# Designing a minibinder against a PadR family transcriptional regulator

The target is a PadR family transcriptional regulator from the Terrabacteria group.

Target sequence: MADIRKQIKKGLLEIAVLDLLLEDDSYGYVIIQKLKEYSDGIFDLKEGTLYPILYRLEDSKYIESYWKTMNELRSKPRKYYKITNEGRKVFSEILEDYNFITGGLNSILNRRKEGKGV

Starting binder sequence: HSNESEEERKARMARELYARIDRLIAQLVKELDRNGDDEESPEARRLMDELNATFEALHAAMQ

This is the structural model for those sequences.
Amino acid sequence: MADIRKQIKKGLLEIAVLDLLLEDDSYGYVIIQKLKEYSDGIFDLKEGTLYPILYRLEDSKYIESYWKTMNELRSKPRKYYKITNEGRKVFSEILEDYNFITGGLNSILNRRKEGKGV
Amino acid sequence: HSNESEEERKARMARELYARIDRLIAQLVKELDRNGDDEESPEARRLMDELNATFEALHAAMQ
């Protein structure tokens, strides 16, 4: 069973990150806190795990970054991310695919719970 | 940088840390692309650990 849990989480993290950016532009620390909070601790990650995902999403043009100067301190900018129009489109497609695939998996799993095959 | 305010010093530190972060991210993504997303490889682990530590320094500088 080596990396199955990690593989499941990895595929879902891209969906979760895009969804968070649909709500608001954000920076990495806030993304990490929201992932943990909204998932009740299931997605508890550090920047080393998040930033390769952000890099790949940006390389794919699904998100883009910009620098935002802080309100009181012009000298401490933060790197914000925003979802692009391409990212909004791909999020809808990925979410449909996720729902379709998990629906198929649940159909397989529920066969045993309904007593079939005993 | 004899006339640098504390706020200017923190901004310079943050900018230097962001530059290091960008280099580490690029190296980590290159390694993950090479090894098929194996985060357990020794080089991936080293880069992830360095990246996490650099972000901790950045968070401290941003306070």
């Amino acid at each position: 069973m080596a990396d199955i849990r990690k593989q499941i989480k990895k595929g879902l993290l891209e969906i979760a990150v895009l969804d968070l950016l649909l709500e608001d532009d954000s920076y990495g620390y806030v993304i990490i806190q929201k992932l943990k909070e909204y998932s009740d601790g299931i997605f508890d990650l550090k920047e080393g795990t998040l930033y390769p995902i952000l890099y790949r999403l940006e390389d794919s043009k699904y998100i883009e970054s910009y620098w935002k100067t802080m309100n009181e301190l012009r000298s401490k900018p933060r790197k914000y991310y925003k979802i692009t129009n391409e990212g909004r489109k791909v999020f809808s497609e990925i979410l449909e695919d996720y729902n379709f695939i998990t629906g198929g998996l649940n159909s397989i799993l529920n066969r045993r719970k309904e007593g079939k095959g005993v | 940088h004899s006339n640098e305010s504390e706020e200017e010093r923190k901004a310079r530190m943050a900018r230097e840390l962001y530059a290091r972060i960008d280099r580490l991210i690029a190296q980590l993504v290159k390694e993950l692309d090479r090894n098929g997303d194996d985060e357990e490889s020794p080089e991936a682990r080293r880069l992830m650990d360095e990246l996490n530590a650099t972000f901790e320094a950045l968070h401290a500088a941003m306070q």

All structures and binding effects described here are computed predictions, and none has been measured.

## The helical face around target Y51 and P52

The first variant, Y18Q+D33E+N52D+M62Q, is a far poorer predicted binder than the starting design. Binder D52 keeps the asparagine's hydrogen bond to the backbone of target G48, but brings a negative charge near target E47, which probably repels it. E33 loses the salt bridge to target R56, and Q62 gives up contact with target R78 and a backbone hydrogen bond to target K76. The salt bridge from binder D22 to target K79 also disappears. The starting design remains the running best.

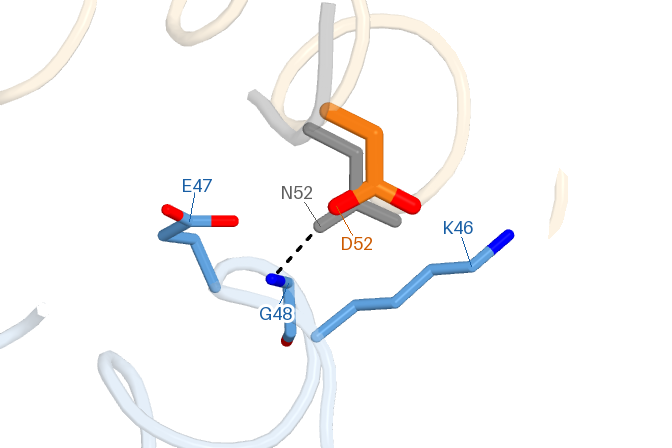
Binder swap N52D, with the old side chain in gray, the new one in orange, and target K46, E47 and G48 in blue. Dashes in these pictures mark polar contacts in a single prediction; the description keeps to bonds found in a majority of the models.

With I25T+A26R, the modelled interaction gets stronger. The smaller T25 still rests against target Y51 and Y55. Binder A26 only grazes target Y55, whereas R26 lies against it, plausibly because arginine is long enough to cover part of the ring. Binder M48 also gains contact with target T49. Either swap could supply the benefit, and both enter the running best.

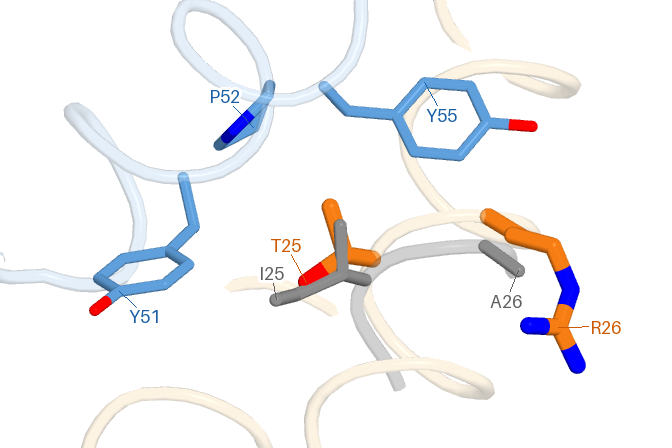
Binder swaps I25T+A26R beside target Y51, P52 and Y55.

Predicted affinity is lower for E8P+V29F+L32F+F55L, so it is set aside. P8 loses the glutamate's salt bridge to target R74, and proline may also strain the first helix. F29 trades target P52 for R56, while F32 settles against target P52. Binder D33 and D37 both lose their salt bridges to target R56, suggesting that the new rings disturb this arginine. L55 keeps the phenylalanine's partners.

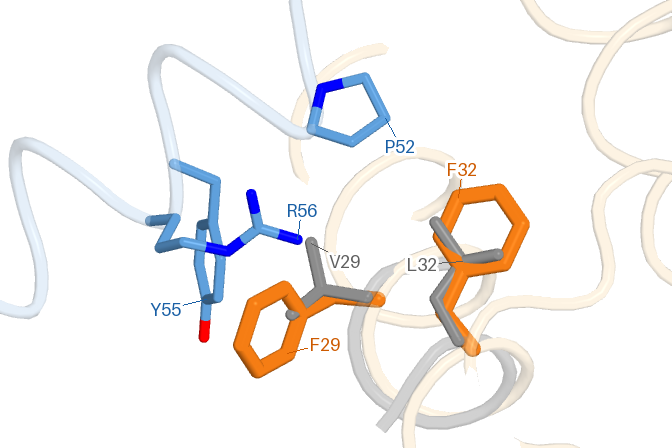
Binder swaps V29F+L32F with target P52, Y55 and R56.

E4D+F55E+A61E+M62I is predicted to destabilize the complex and is not kept. Binder F55 lies against target E47 and Y51. Glutamate there adds a hydrogen bond to the tyrosine but puts two acids side by side, a likely cost. D4 also loses a salt bridge to target R74, while positions 61 and 62 keep their contacts.

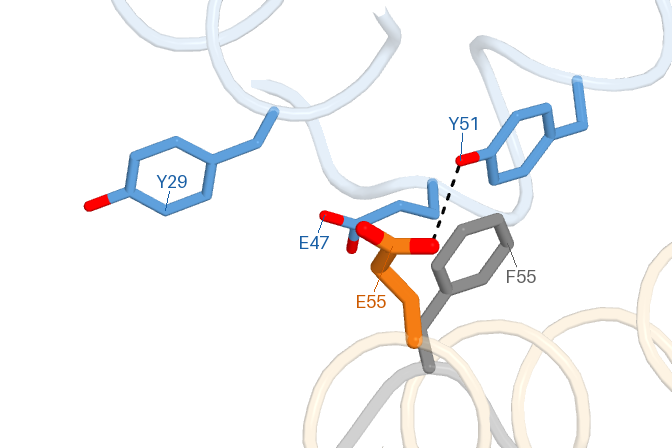
Binder swap F55E among target Y29, E47 and Y51.

The variant Y18Q+T25L is predicted to be deleterious, leaving the running best unchanged. Binder Y18 spans target W67 and K79, but glutamine retains only W67, perhaps for lack of a broad ring. L25 adds target P52 to the threonine's contacts, so touching more residues at one position does not ensure a better design.

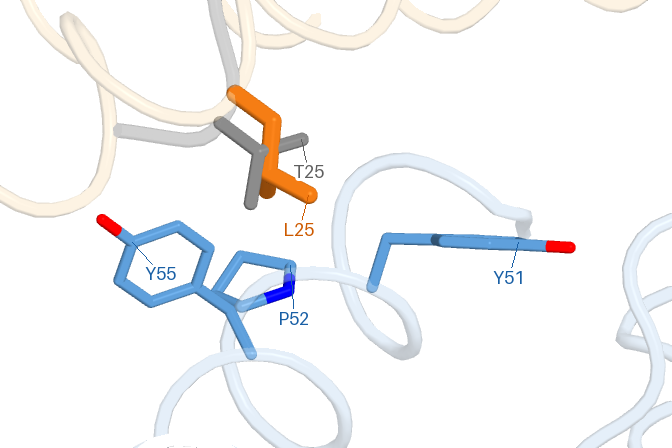
Binder swap T25L facing target Y51, P52 and Y55.

For E8N+V29L+L51E+F55Y, predicted affinity is far lower, and the variant is dropped. It cannot be placed reliably on the target, so its contacts are unknown. In the running best, binder V29, L51 and F55 cover the central patch formed by target E47, G48, Y51, P52 and Y55. Added bulk or charge there may be disruptive.

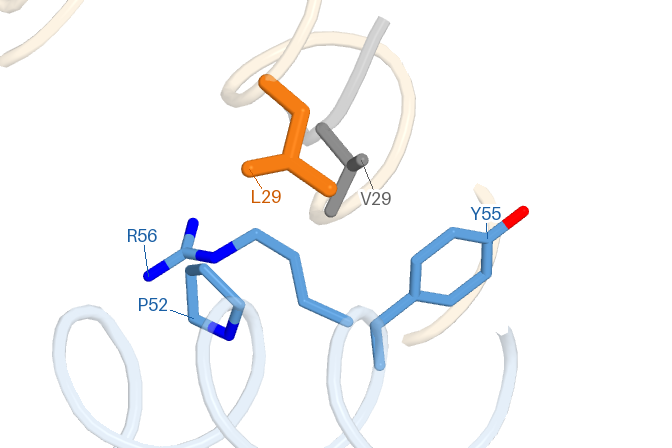
The site of binder swap V29L, with target P52, Y55 and R56.

## The edges near target K6 and P77

E4D+E40N is predicted to be neutral and is not carried forward. D4 loses the salt bridge to target R74, and N40 reduces the one to target K6 to a glancing contact. These outlying charge pairs seem to contribute little, as is common where water competes for them. The result also makes E4D an unlikely cause of the earlier decline.

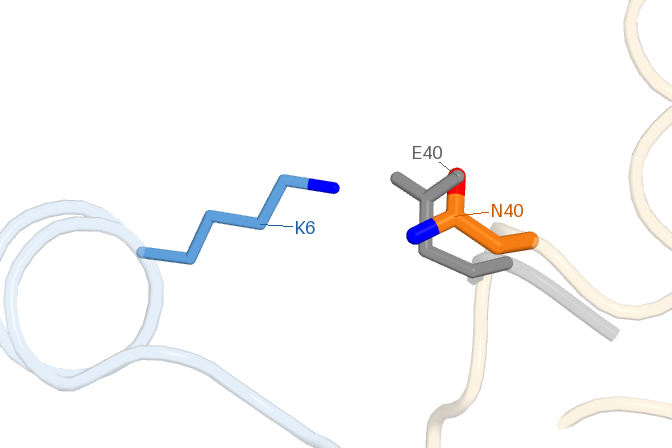
Binder swap E40N next to target K6.

R15M+K30R+L32Y+M62Q is a better predicted binder and becomes the running best. Where R15 has no lasting contact, M15 lies against target W67 and P77, nonpolar rings that suit methionine. Y32 meets target P52 more fully than leucine does. Q62 exchanges packing against target K76 and R78 for hydrogen bonds, from its own backbone to K76 and to the backbone of P77. Position 30 stays out of contact. Binder A14, I21 and T25 also gain packing, and no single swap can claim the credit.

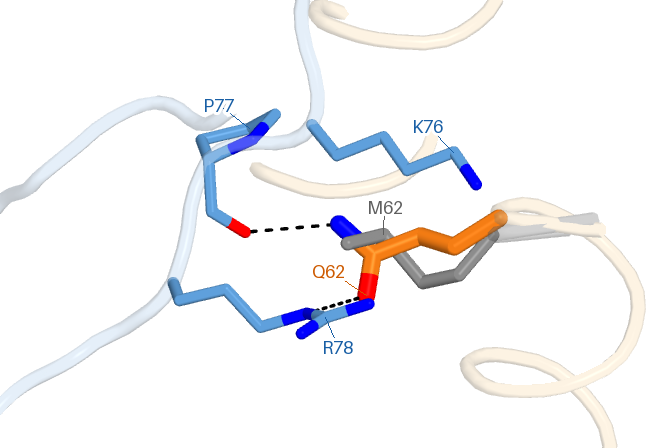
Binder swap M62Q alongside target K76, P77 and R78.

The modelled interaction gets much weaker with A14F+L28V+D33A+L51A, which is discarded. F14 reaches target K76 as well as P77, and V28 still touches target P52. However, A33 cannot form the salt bridge to target R56, and A51 scarcely reaches target G48. Binder Y32 and M48 lose their packing too. The shortened side chains probably cost more than the new ring can repay.

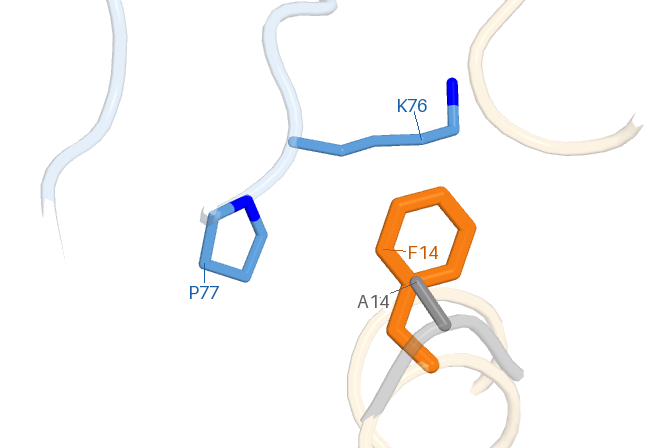
Binder swap A14F near target K76 and P77.

## The surface around target G48 and the W67 patch

M48I+E50A leaves predicted affinity about the same, and the running best stands. Binder M48 covers target G48 and T49, whereas the shorter, branched isoleucine only brushes G48. Position 50 has no steady partner in either form. The methionine's packing thus appears dispensable.

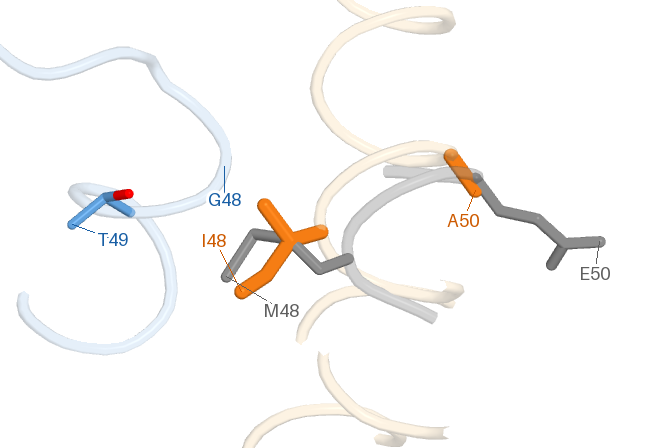
Binder swaps M48I+E50A with target G48 and T49.

I21V+L51K+N52I+F55V is predicted to destabilize the complex severely and is rejected. No dependable bound structure emerges, so only the old contacts offer clues. Isoleucine cannot reproduce the hydrogen bond from binder N52 to the backbone of target G48, and lysine puts charge where L51 meets that glycine. Both valines shrink side chains that touch target Y51.

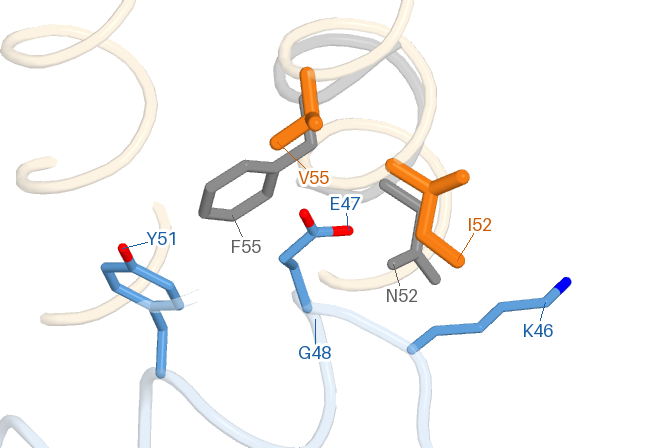
Binder swaps F55V+N52I laid onto the earlier design's pose, with target K46, E47, G48 and Y51.

With M48I+H59N, the modelled interaction is essentially unchanged, and neither swap is kept. I48 touches target G48 but loses T49. Binder H59 forms a hydrogen bond to target E47, which asparagine hardly reaches, so that bond seems to carry little weight.

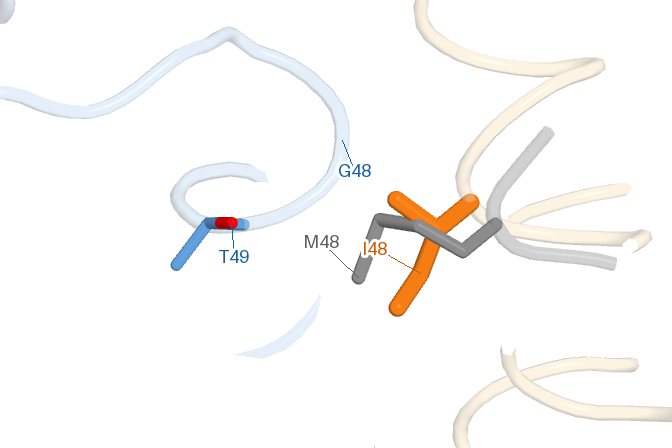
Binder swap M48I beside target G48 and T49.

M15L+M48I is predicted to be neutral, so the running best stays. L15 preserves the methionine's contacts with target W67 and P77, suggesting that this patch accepts either hydrophobic side chain. I48 again makes only faint contact with target G48, and binder E7 gains a salt bridge to target R74 without evident net benefit.

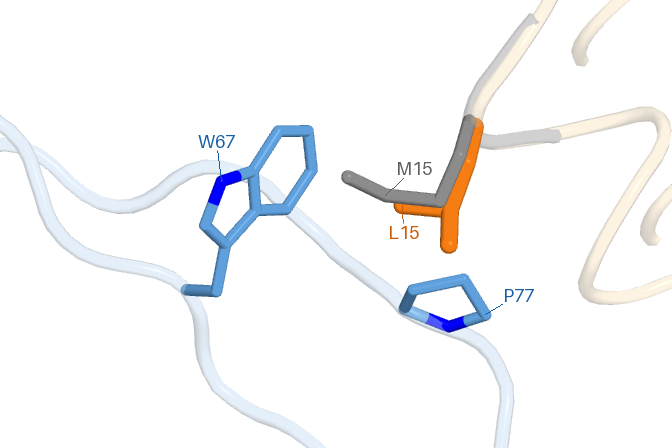
Binder swap M15L against target W67 and P77.

Predicted affinity holds steady for S5T+M48I, which is not adopted. Neither serine nor threonine at binder position 5 has a stable target contact, and I48 largely withdraws from target G48 and T49. This is the clearest sign that position 48 tolerates the change.

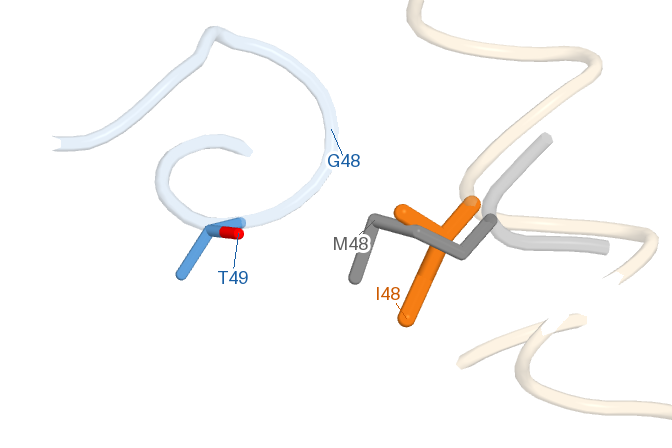
Binder swap M48I opposite target G48 and T49.

## The central patch and its basic border at target R56

Y32F+E40D+L51M+F55L is about as good a predicted binder as the running best and does not replace it. F32 stays on target P52, M51 on target G48, and L55 on target E47 and Y51. D40 forms a salt bridge to target K6, while binder Q62 loses its backbone hydrogen bond to target K76. Unless opposing effects cancel, nonpolar coverage seems to matter more here than the hydroxyl of Y32 or the ring of F55.

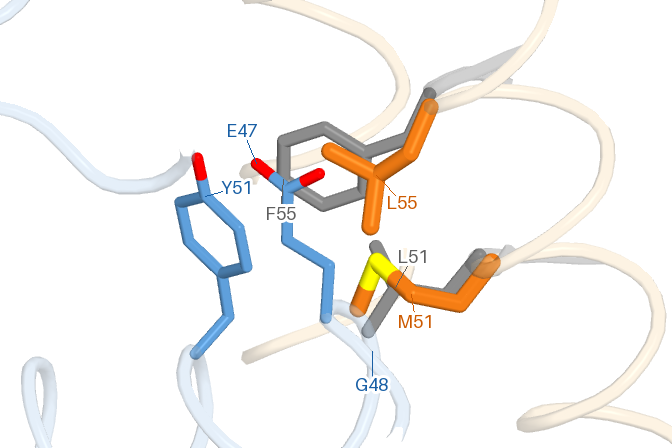
Binder swaps F55L+L51M over target E47, G48 and Y51.

A14E+V29S+D37S+E39R is predicted to be strongly deleterious and is dropped. E14 loses the alanine's contact with target P77. Binder V29 touches target P52, Y55 and R56, but serine keeps only Y55. S37 forfeits the salt bridges to target K10 and R56, and R39 brings positive charge near those same residues, probably turning attraction into repulsion.

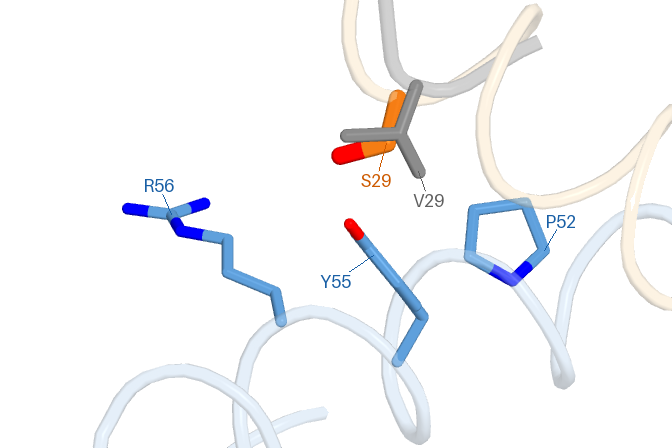
Binder swap V29S with target P52, Y55 and R56.

The modelled interaction gets weaker with I21V+V29A, and the running best is retained. V21 still meets target Y51, but A29 loses target P52 and R56, just as serine does. Binder T25 also parts from target P52. The contacts point to underfilling at position 29, although I21V may share the cost.

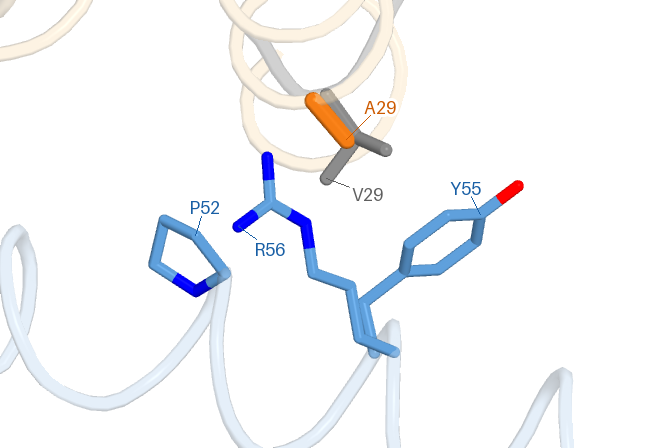
Binder swap V29A facing target P52, Y55 and R56.

## The whole interface

The overall best design carries R15M+I25T+A26R+K30R+L32Y+M62Q. Its interface is modelled with confidence, and its predicted affinity is far higher than that of the starting design.

Final binder sequence: HSNESEEERKARMAMELYARIDRLTRQLVREYDRNGDDEESPEARRLMDELNATFEALHAAQQ

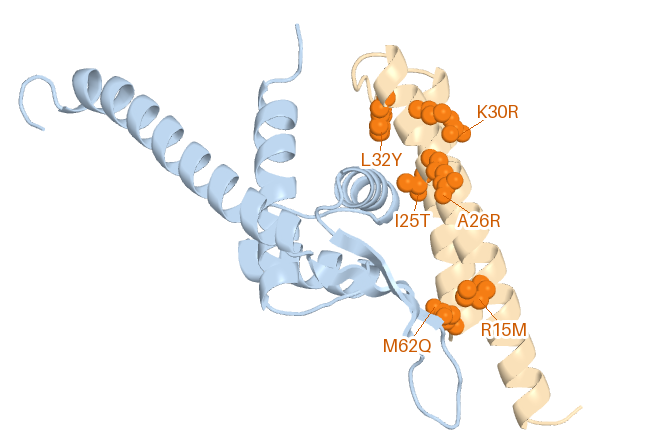
The final complex, with the target in pale blue, the binder in pale orange, and side chains that differ from the start as orange spheres.

Because the swaps come in groups, preferences at single positions are inferences. The predictions favor a closely fitted, mostly nonpolar surface over target G48, Y51, P52 and Y55. On the binder, that means valine at 29, tyrosine or phenylalanine at 32, leucine or methionine at 51, and phenylalanine or leucine at 55, supported by I21, L28 and the T25 and R26 pair.

Around this center, they favor binder D33 and D37 facing the basic patch of target R56 and K10, and an uncharged N52 bonded to the backbone of target G48. Near target W67 and P77, they favor methionine or leucine at binder position 15, together with Y18 and Q62. Binder positions 4, 5, 40, 48, 50 and 59 appear tolerant of the swaps tried.

The predictions argue against acids at binder positions 52 and 55 beside target E47, and against positive charge near target K10 and R56. They also disfavor variants with a charged or very small side chain at binder position 51, or one larger or smaller than valine at 29.